Scientist: The target is a protein phosphatase from Rhodospirillales.

Target sequence: MALPQDPASLNAAAAWQPDLILTLMTVDEIAAKGVTNAVTDVAKLVTDWRHAPIIDYGVPGPAFEAAWPALSTDLHQLIDDGKRVLIHCHGGIGRSGLISARLLVDRGLSPAAAVAAVRSVRPGAIETAEQEHSLTAYAAQK

Starting binder sequence: SEEEEEEEERKERAIKSLEELAEELKKGDEKSKEFAKAIEAFIEKVKEMKPEEKKEAIEGLAEKAAKLPDEEEGKKFFFLNIMIMLL

Here is the predicted structure of the unmutated complex.
């Protein structure tokens, strides 16, 4: 999902009533883009806000990978309980699409099928070949 | 078995979540109402579907979700959550 940056977008996110929000933007990116207030407003929508930064146009790094086993367990449990999980970056297509596809791979889809499923809901999701290849590498660890 | 019971409970929650989404969509425009009708039809048939039929039906629902306007992005993401739960 894209970062809400105006009142209408923020109200739309609030109306969905997410139970958890996962922010994928780095602190440096948030500062450089001047969106600290927008990220703060998004975080205020929930009590369960998580921050797992991925570099813009990038793939999960070592810090993300170290946190991922516990984070993914919590995300899957929330989804299985019928809770609403909102995953966002800045543009809403690259990094958020990649992490959404990881959740589908965890559920048994091939990398290609997971990409197709995310793209069927969000056209253009998962922006780079490197991001797609990272999903294949992730699936191979299963 | 415990695993089979957990899977059936998850499927029941997924159906409940689809019903909830459909009720929200009925309050929207014509595309939202069409998506709601497609969801309701899926719910009625899903127990009789073979795995490949279920996959194709879910893909058809995803195409309808993708056509919703940008102000309905929360509903698209809710549907993505439900797809994860169904799998």
């Amino acid at each position: 999902m894209a970062l809400p940056q105006d009142p209408a977008s923020l109200n739309a996110a609030a109306a969905w009533q997410p139970d958890l929000i996962l922010t994928l933007m780095t602190v440096d990116e948030i500062a450089a883009k001047g969106v600290t207030n927008a990220v703060t407003d998004v975080a205020k929508l929930v009590t369960d806000w998580r921050h797992a930064p991925i570099i813009d146009y990038g793939v999960p790094g070592p810090a993300f990978e170290a946190a991922w086993p516990a984070l993914s367990t919590d995300l899957h449990q929330l989804i299985d309980d019928g809770k609403r999980v909102l995953i966002h970056c800045h543009g809403g297509i690259g990094r958020s699409g990649l992490i959404s596809a990881r959740l589908l791979v965890d559920r048994g889809l091939s990398p290609a099928a997971a990409v197709a499923a995310v793209r069927s809901v969000r056209p253009g999701a998962i922006e780079t070949a490197e991001q797609e290849h990272s999903l294949t590498a992730y699936a191979a660890q299963k | 078995s415990e695993e089979e019971e957990e899977e059936e409970e998850r499927k029941e929650r997924a159906i409940k979540s689809l019903e909830e989404l459909a009720e929200e969509l009925k309050k929207g425009d014509e595309k939202s109402k069409e998506f709601a009708k497609a969801i309701e039809a899926f719910i009625e048939k899903v127990k009789e579907m073979k795995p490949e039929e279920k996959k194709e039906a879910i893909e058809g629902l995803a195409e309808k979700a993708a056509k919703l306007p940008d102000e309905e992005e929360g509903k698209k993401f809710f549907f993505l959550n439900i797809m994860i739960m169904l799998l």

All structures and binding outcomes here come from computation, not measurement.

What does p.Phe78Asp do, in the binder's fourth helix?

Colleague: It is predicted to weaken binding. Phe78 rests against the target's Trp16 and Arg84. Aspartate still reaches both, adding a hydrogen bond to Trp16 and a salt bridge to Arg84, but the binder's Glu20 loses its own salt bridge to that arginine, and its Asn81 loses contact with Trp16. The new polar bonds apparently cannot make up for the aromatic ring.

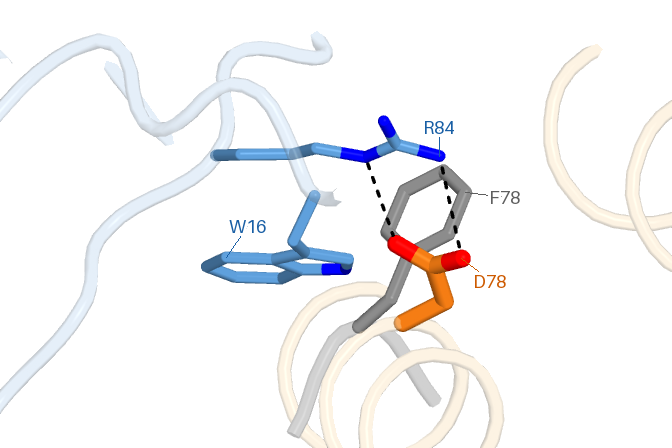
Binder change p.Phe78Asp beside target Trp16 and Arg84, with the old side chain gray, the new one orange and target residues blue. Only one of the repeated predictions is pictured each time, with dashes for its possible hydrogen bonds; the text follows the consensus of the predictions, so the two can differ.

Scientist: What about p.Met85Arg, near the end of that helix?

Colleague: It underperforms badly in silico. Met85 lies against the target's Ile79 and Gly82, and with arginine there the binder has no reliable modelled placement. A charge may be unwelcome on this nonpolar patch. The starting design remains the baseline.

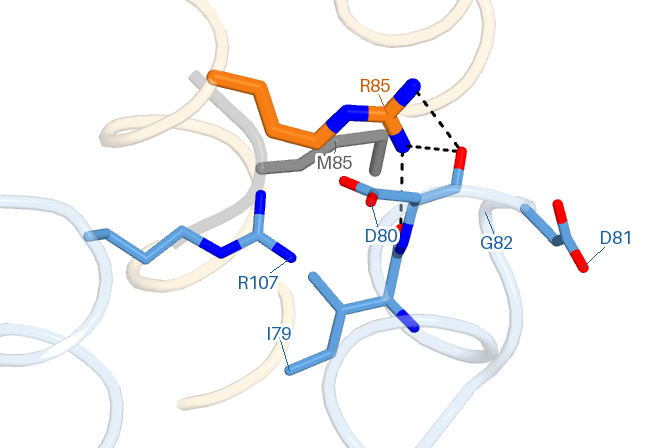
Binder change p.Met85Arg with target Ile79, Asp80, Asp81, Gly82 and Arg107.

Scientist: And p.Glu20Pro, in the first helix?

Colleague: That variant comes out behind in the prediction. Glu20 forms a salt bridge with the target's Arg84, whereas proline makes no lasting contact, and the binder's Arg13 also slips off the target's Asp81. Proline lacks the backbone NH that a helix needs, so distortion could contribute alongside the lost charge pair.

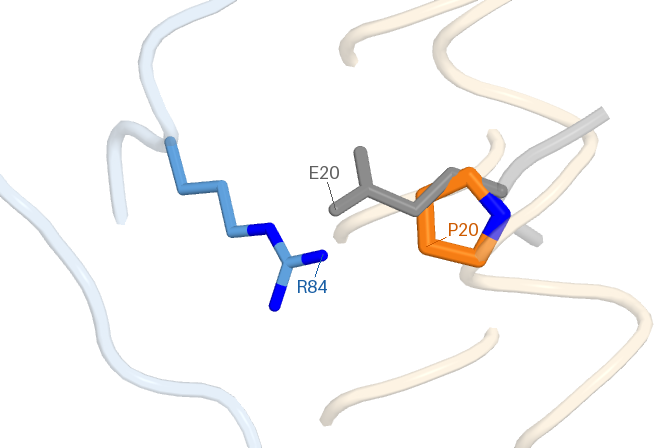
Binder change p.Glu20Pro with target Arg84.

Scientist: How does p.Gly74Met fare, in the fourth helix?

Colleague: It is predicted to boost binding. Glycine only grazes the target's Trp16, while methionine reaches Met1, Ala12, Ala13, Trp16 and Leu86. A flexible, nonpolar side chain seems to fill vacant space among these hydrophobic residues, and methionine also generally suits a helix better than glycine. This variant becomes the baseline.

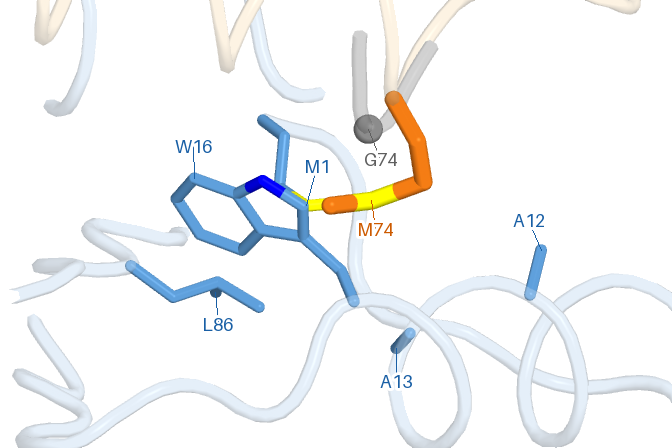
Binder change p.Gly74Met with target Met1, Ala12, Ala13, Trp16 and Leu86.

Scientist: With Met74 in place, what does p.Met85Arg do?

Colleague: It is predicted to diminish binding sharply. Arginine keeps methionine's contact with the target's Ile79 and touches Asp80 in place of Gly82, though without forming a salt bridge. Next door, the binder's Ile84 loses its backbone hydrogen bond to the target's Arg107, which suggests that the end of the helix sits less well.

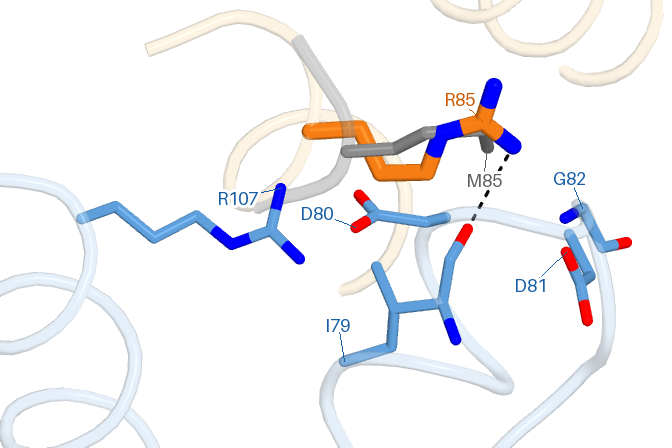
Binder change p.Met85Arg with target Ile79, Asp80, Asp81, Gly82 and Arg107.

Scientist: What happens with p.Phe78Met?

Colleague: It underperforms the baseline in silico. Methionine keeps the contact with the target's Trp16 but gives up Arg84, and small gains elsewhere do not compensate. Taken with the aspartate variant, this suggests that the position wants a broad, flat ring between the tryptophan and the arginine. Being hydrophobic is apparently not enough.

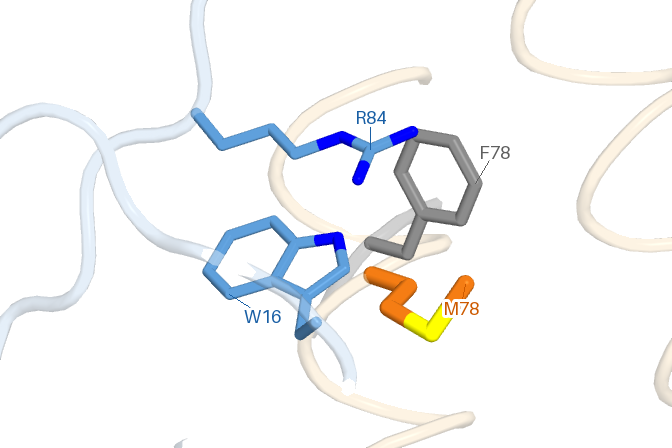
Binder change p.Phe78Met with target Trp16 and Arg84.

Scientist: And p.Ala66Lys, in the third helix?

Colleague: It is predicted to strengthen binding. Ala66 touches the target's Val121 and Pro123, whereas Lys66 lies against Ser120 and makes a hydrogen bond with it, backbone to backbone. The binder also gains a backbone hydrogen bond from Ala62 to Ser120, a hydrogen bond from Lys55 to the backbone of the target's Gly108, and contact between Lys76 and the target's Val121. The new lysine forms no salt bridge, so the benefit may come from the helix settling differently. The baseline now carries both Met74 and Lys66.

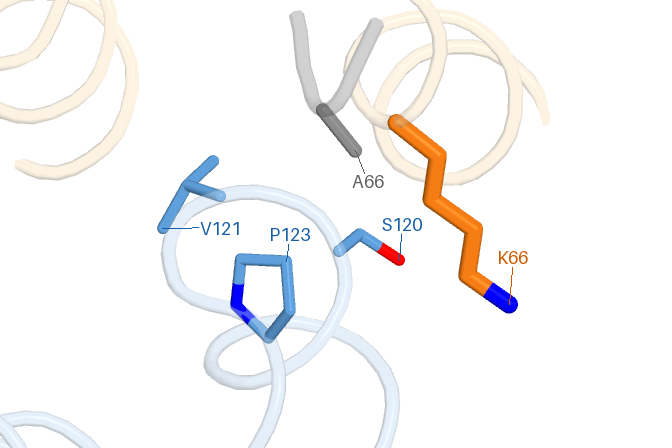
Binder change p.Ala66Lys with target Ser120, Val121 and Pro123.

Scientist: What does p.Met85Arg do on this baseline?

Colleague: It comes out far behind in the prediction. Arginine retains the contacts with the target's Ile79 and Gly82 and even hydrogen-bonds to the Ile79 backbone, but the binder's Glu73 loses its hold on the target's Met1 and Ala2. The local contacts alone don't explain so large a drop. Since arginine does poorly on every background tried, I infer that the site prefers an uncharged side chain.

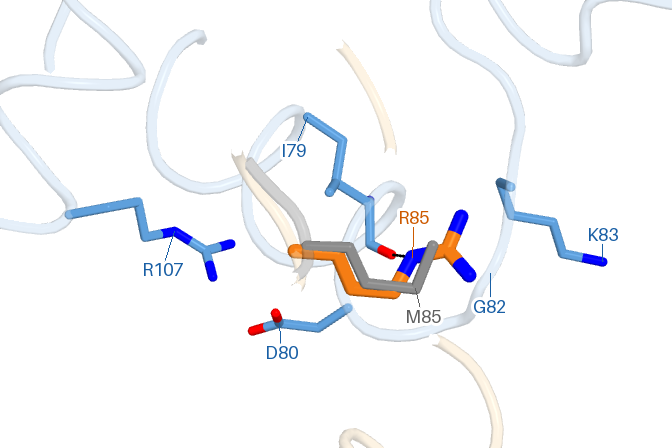
Binder change p.Met85Arg with target Ile79, Asp80, Gly82, Lys83 and Arg107.

Scientist: How about p.Phe77Asn, in the fourth helix?

Colleague: Predicted binding is about the same. Phe77 contacts the target's Trp16, Leu86 and Ile87. Asparagine keeps only Trp16 of those, but hydrogen-bonds to the backbone of Val85, in a target strand. That bond, with small adjustments elsewhere, may offset the lost hydrophobic contact. The baseline keeps Phe77.

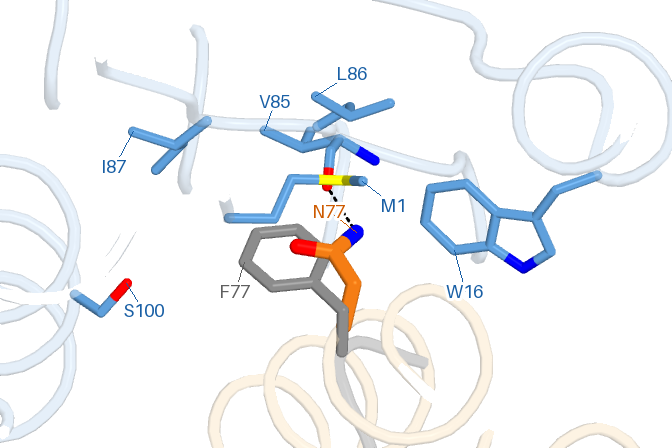
Binder change p.Phe77Asn with target Met1, Trp16, Val85, Leu86, Ile87 and Ser100.

Scientist: What about p.Ile39Lys, in the second helix?

Colleague: It is predicted to weaken binding severely. Ile39 makes no consistent contact with the target, yet the lysine variant cannot be placed with confidence. Interface contacts don't account for this. Ile39 may belong to the binder's hydrophobic core, where a charge would disturb the fold.

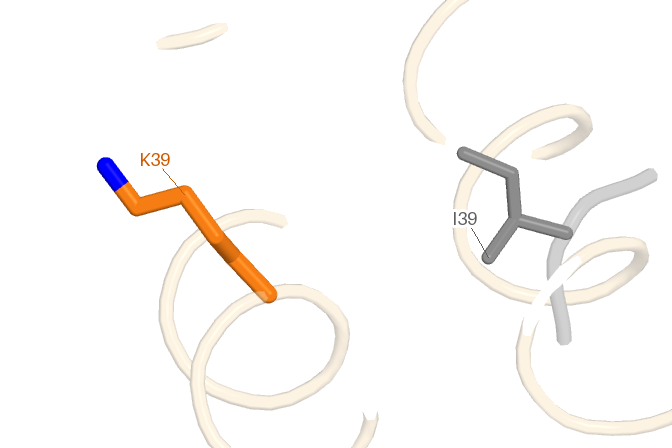
Binder change p.Ile39Lys laid onto the earlier design's pose, with no target residue near enough to draw.

Scientist: And p.Phe77Met?

Colleague: It comes out level with the baseline in the prediction. Methionine preserves the ring's contacts with the target's Trp16, Leu86 and Ile87 and also reaches Met1. One nonpolar side chain seems able to stand in for another here, without an advantage that would justify keeping it.

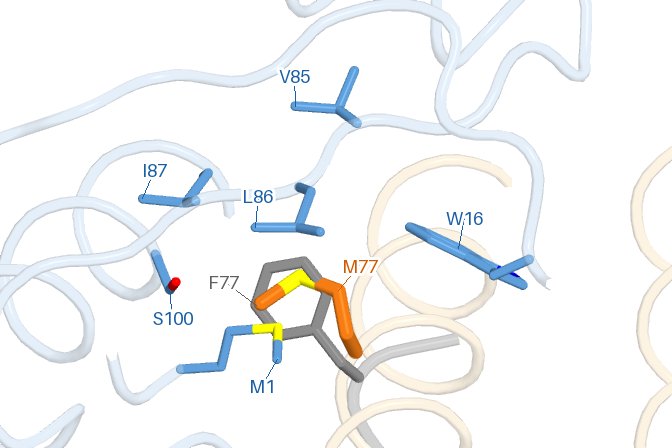
Binder change p.Phe77Met with target Met1, Trp16, Val85, Leu86, Ile87 and Ser100.

Scientist: What does p.Glu59Ala do, in the third helix?

Colleague: It makes little difference in silico. Glu59 just brushes the target's Leu109 and Ala113, and alanine has no stable contact. The backbone hydrogen bond from the binder's Ala62 to the target's Ser120 also disappears, so neither that bond nor the glutamate seems essential. The baseline stands.

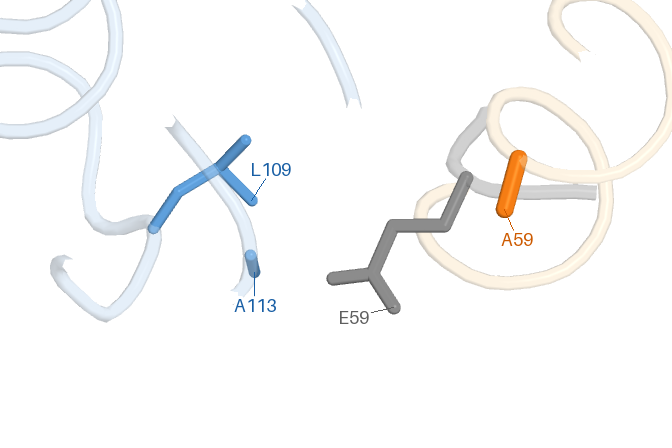
Binder change p.Glu59Ala with target Leu109 and Ala113.

Scientist: How does p.Met83Pro fare, in the fourth helix?

Colleague: It is predicted to diminish binding greatly. Met83 rests on the target's Ala117, and the proline variant has no dependable modelled position on the target. Proline probably disrupts the helix that supplies most of the interface, so this says little about the value of methionine's own contact.

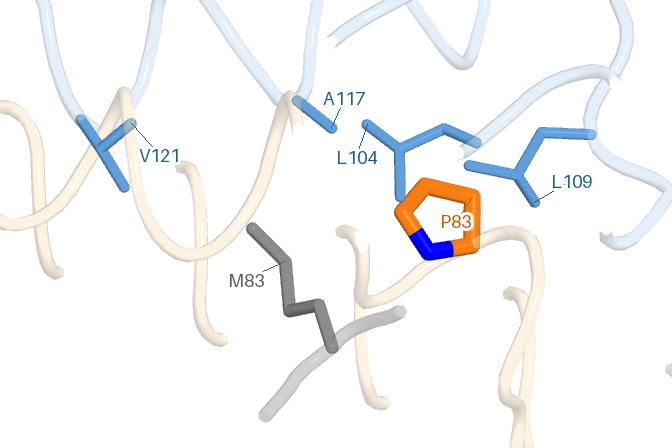
Binder change p.Met83Pro laid onto the earlier design's pose, with target Leu104, Leu109, Ala117 and Val121.

Scientist: What happens with p.Phe77Tyr?

Colleague: Predicted binding is essentially unchanged. Tyrosine keeps the ring against the target's Trp16 and Leu86, adds Met1, and hydrogen-bonds to the backbones of Val85 and Ile87. Burying a hydroxyl costs it bonds to water, which may cancel the gain. With asparagine and methionine also tolerated, position 77 seems to accept either nonpolar packing or bonding to the strand. Phe77 stays.

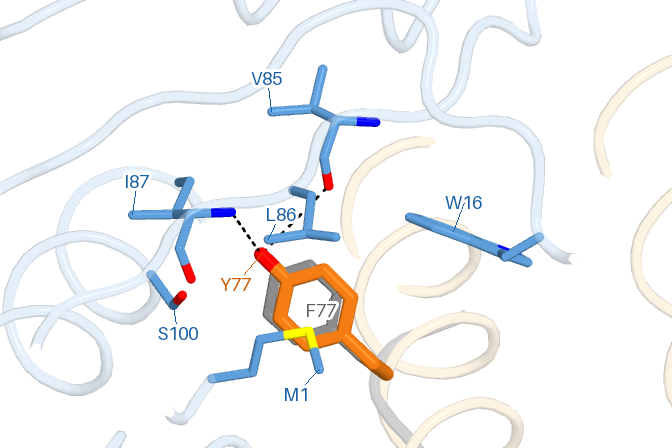
Binder change p.Phe77Tyr with target Met1, Trp16, Val85, Leu86, Ile87 and Ser100.

Scientist: And p.Ala62Met, in the third helix?

Colleague: It performs much like the baseline in silico. Methionine keeps alanine's backbone hydrogen bond to the target's Ser120 and adds contact with Ala117, while the binder's Glu59 settles against the target's Leu109. There is room for the larger side chain, but the extra contact seems worth little, and it is not carried forward.

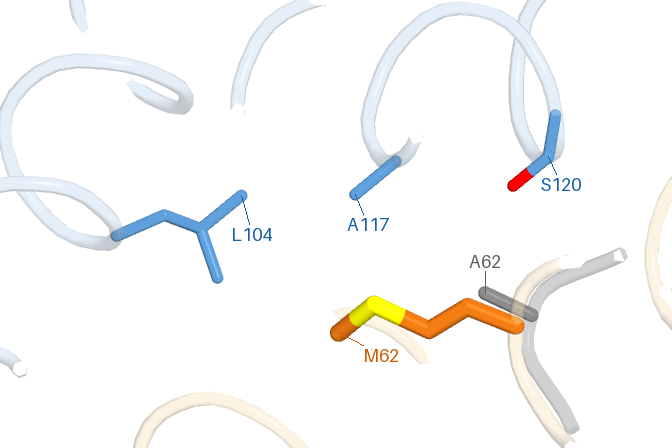
Binder change p.Ala62Met with target Leu104, Ala117 and Ser120.

Scientist: What about p.Arg13His, in the first helix?

Colleague: The prediction is roughly a tie. Arg13 hydrogen-bonds to the backbone of the target's Asp80 and leans on Asp81. Histidine gives up the bond but touches Asp81 and Gly82. Arginine's long reach and full charge appear dispensable here, though the baseline retains it.

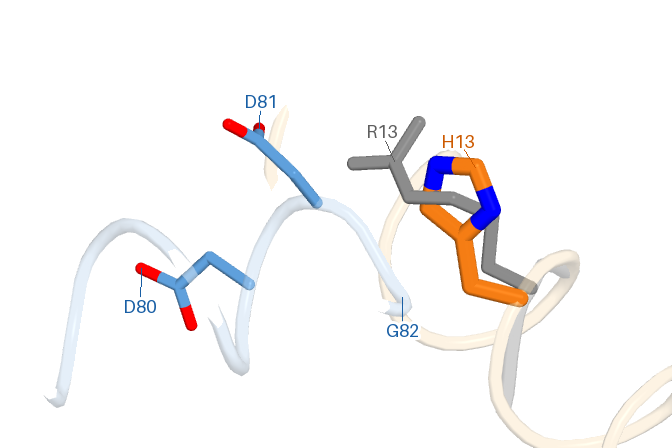
Binder change p.Arg13His with target Asp80, Asp81 and Gly82.

Scientist: What does p.Leu87Asn do, at the binder's C-terminus?

Colleague: It comes out behind in the prediction. Both side chains touch the target's Arg107 and Leu109, but a polar amide is probably a poorer partner for leucine and the aliphatic part of arginine. The third helix also loses contacts: the binder's Lys55 leaves the target's Gly108 and Leu109, and its Ala62 no longer bonds to Ser120.

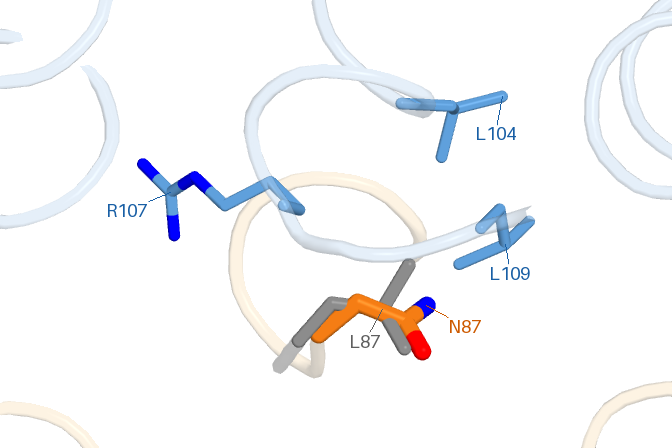
Binder change p.Leu87Asn with target Leu104, Arg107 and Leu109.

Scientist: And p.Asn81Ser, in the fourth helix?

Colleague: It underperforms by a wide margin in silico. Asn81 sits against the target's Trp16 and hydrogen-bonds to the backbone of Val85. Serine does neither and only skims Ile79. It is polar too, but seems too short to reach the strand, and may leave a gap in the middle of the interface.

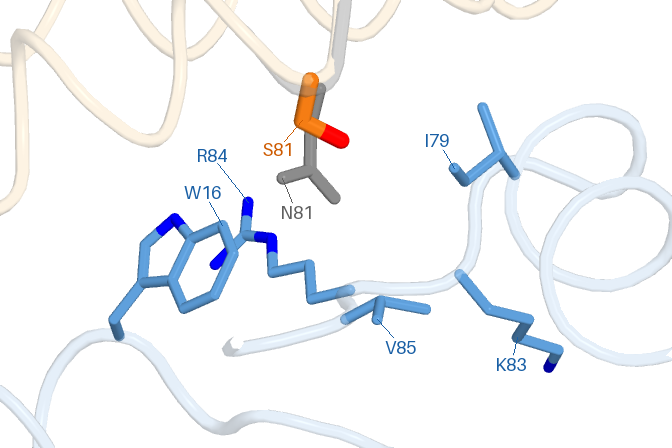
Binder change p.Asn81Ser with target Trp16, Ile79, Lys83, Arg84 and Val85.

Scientist: Which design is best overall?

Colleague: The one carrying p.Ala66Lys/p.Gly74Met. It is predicted to bind far better than the starting design, and its interface is modelled with confidence.

Final binder sequence: SEEEEEEEERKERAIKSLEELAEELKKGDEKSKEFAKAIEAFIEKVKEMKPEEKKEAIEGLAEKAKKLPDEEEMKKFFFLNIMIMLL

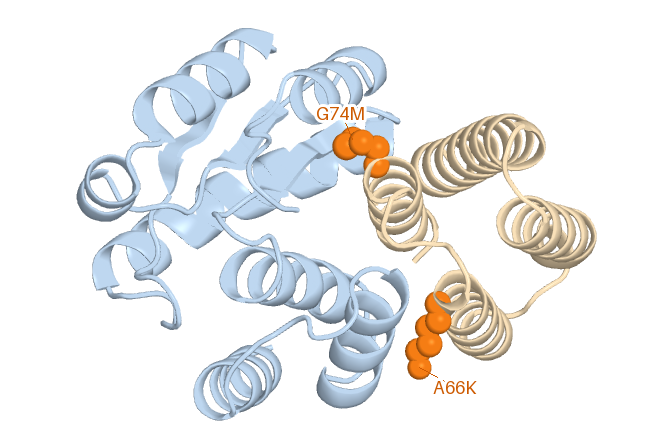
The whole final complex, with the target pale blue, the binder pale orange and the side chains that differ from the start as orange spheres.

Scientist: So what does this target want from a binder?

Colleague: The predictions favor an intact fourth helix carrying most of the interface. Around the target's Trp16, they favor a sizeable nonpolar side chain at binder position 74, an aromatic ring at 78 that also reaches Arg84, and asparagine at 81 to bond to the Val85 backbone. Further along, they favor methionine at 85 against the target's Ile79 and leucine at 87 against its Leu109. The binder's Ile84, among the target's Ile79, Leu103, Leu104 and Arg107, also looks central, as does its Glu73, paired with Arg122, but no variant tests either.

Beyond that helix, the predictions favor lysine over alanine at binder position 66, beside the target's Ser120, and keeping Glu20 opposite its Arg84. Binder positions 13, 59, 62 and 77 tolerate the changes tried without a clear gain. The things to avoid are proline within the helices, arginine at 85, lysine at the possibly buried position 39, loss of the ring at 78, a shorter side chain at 81 and a polar one at 87.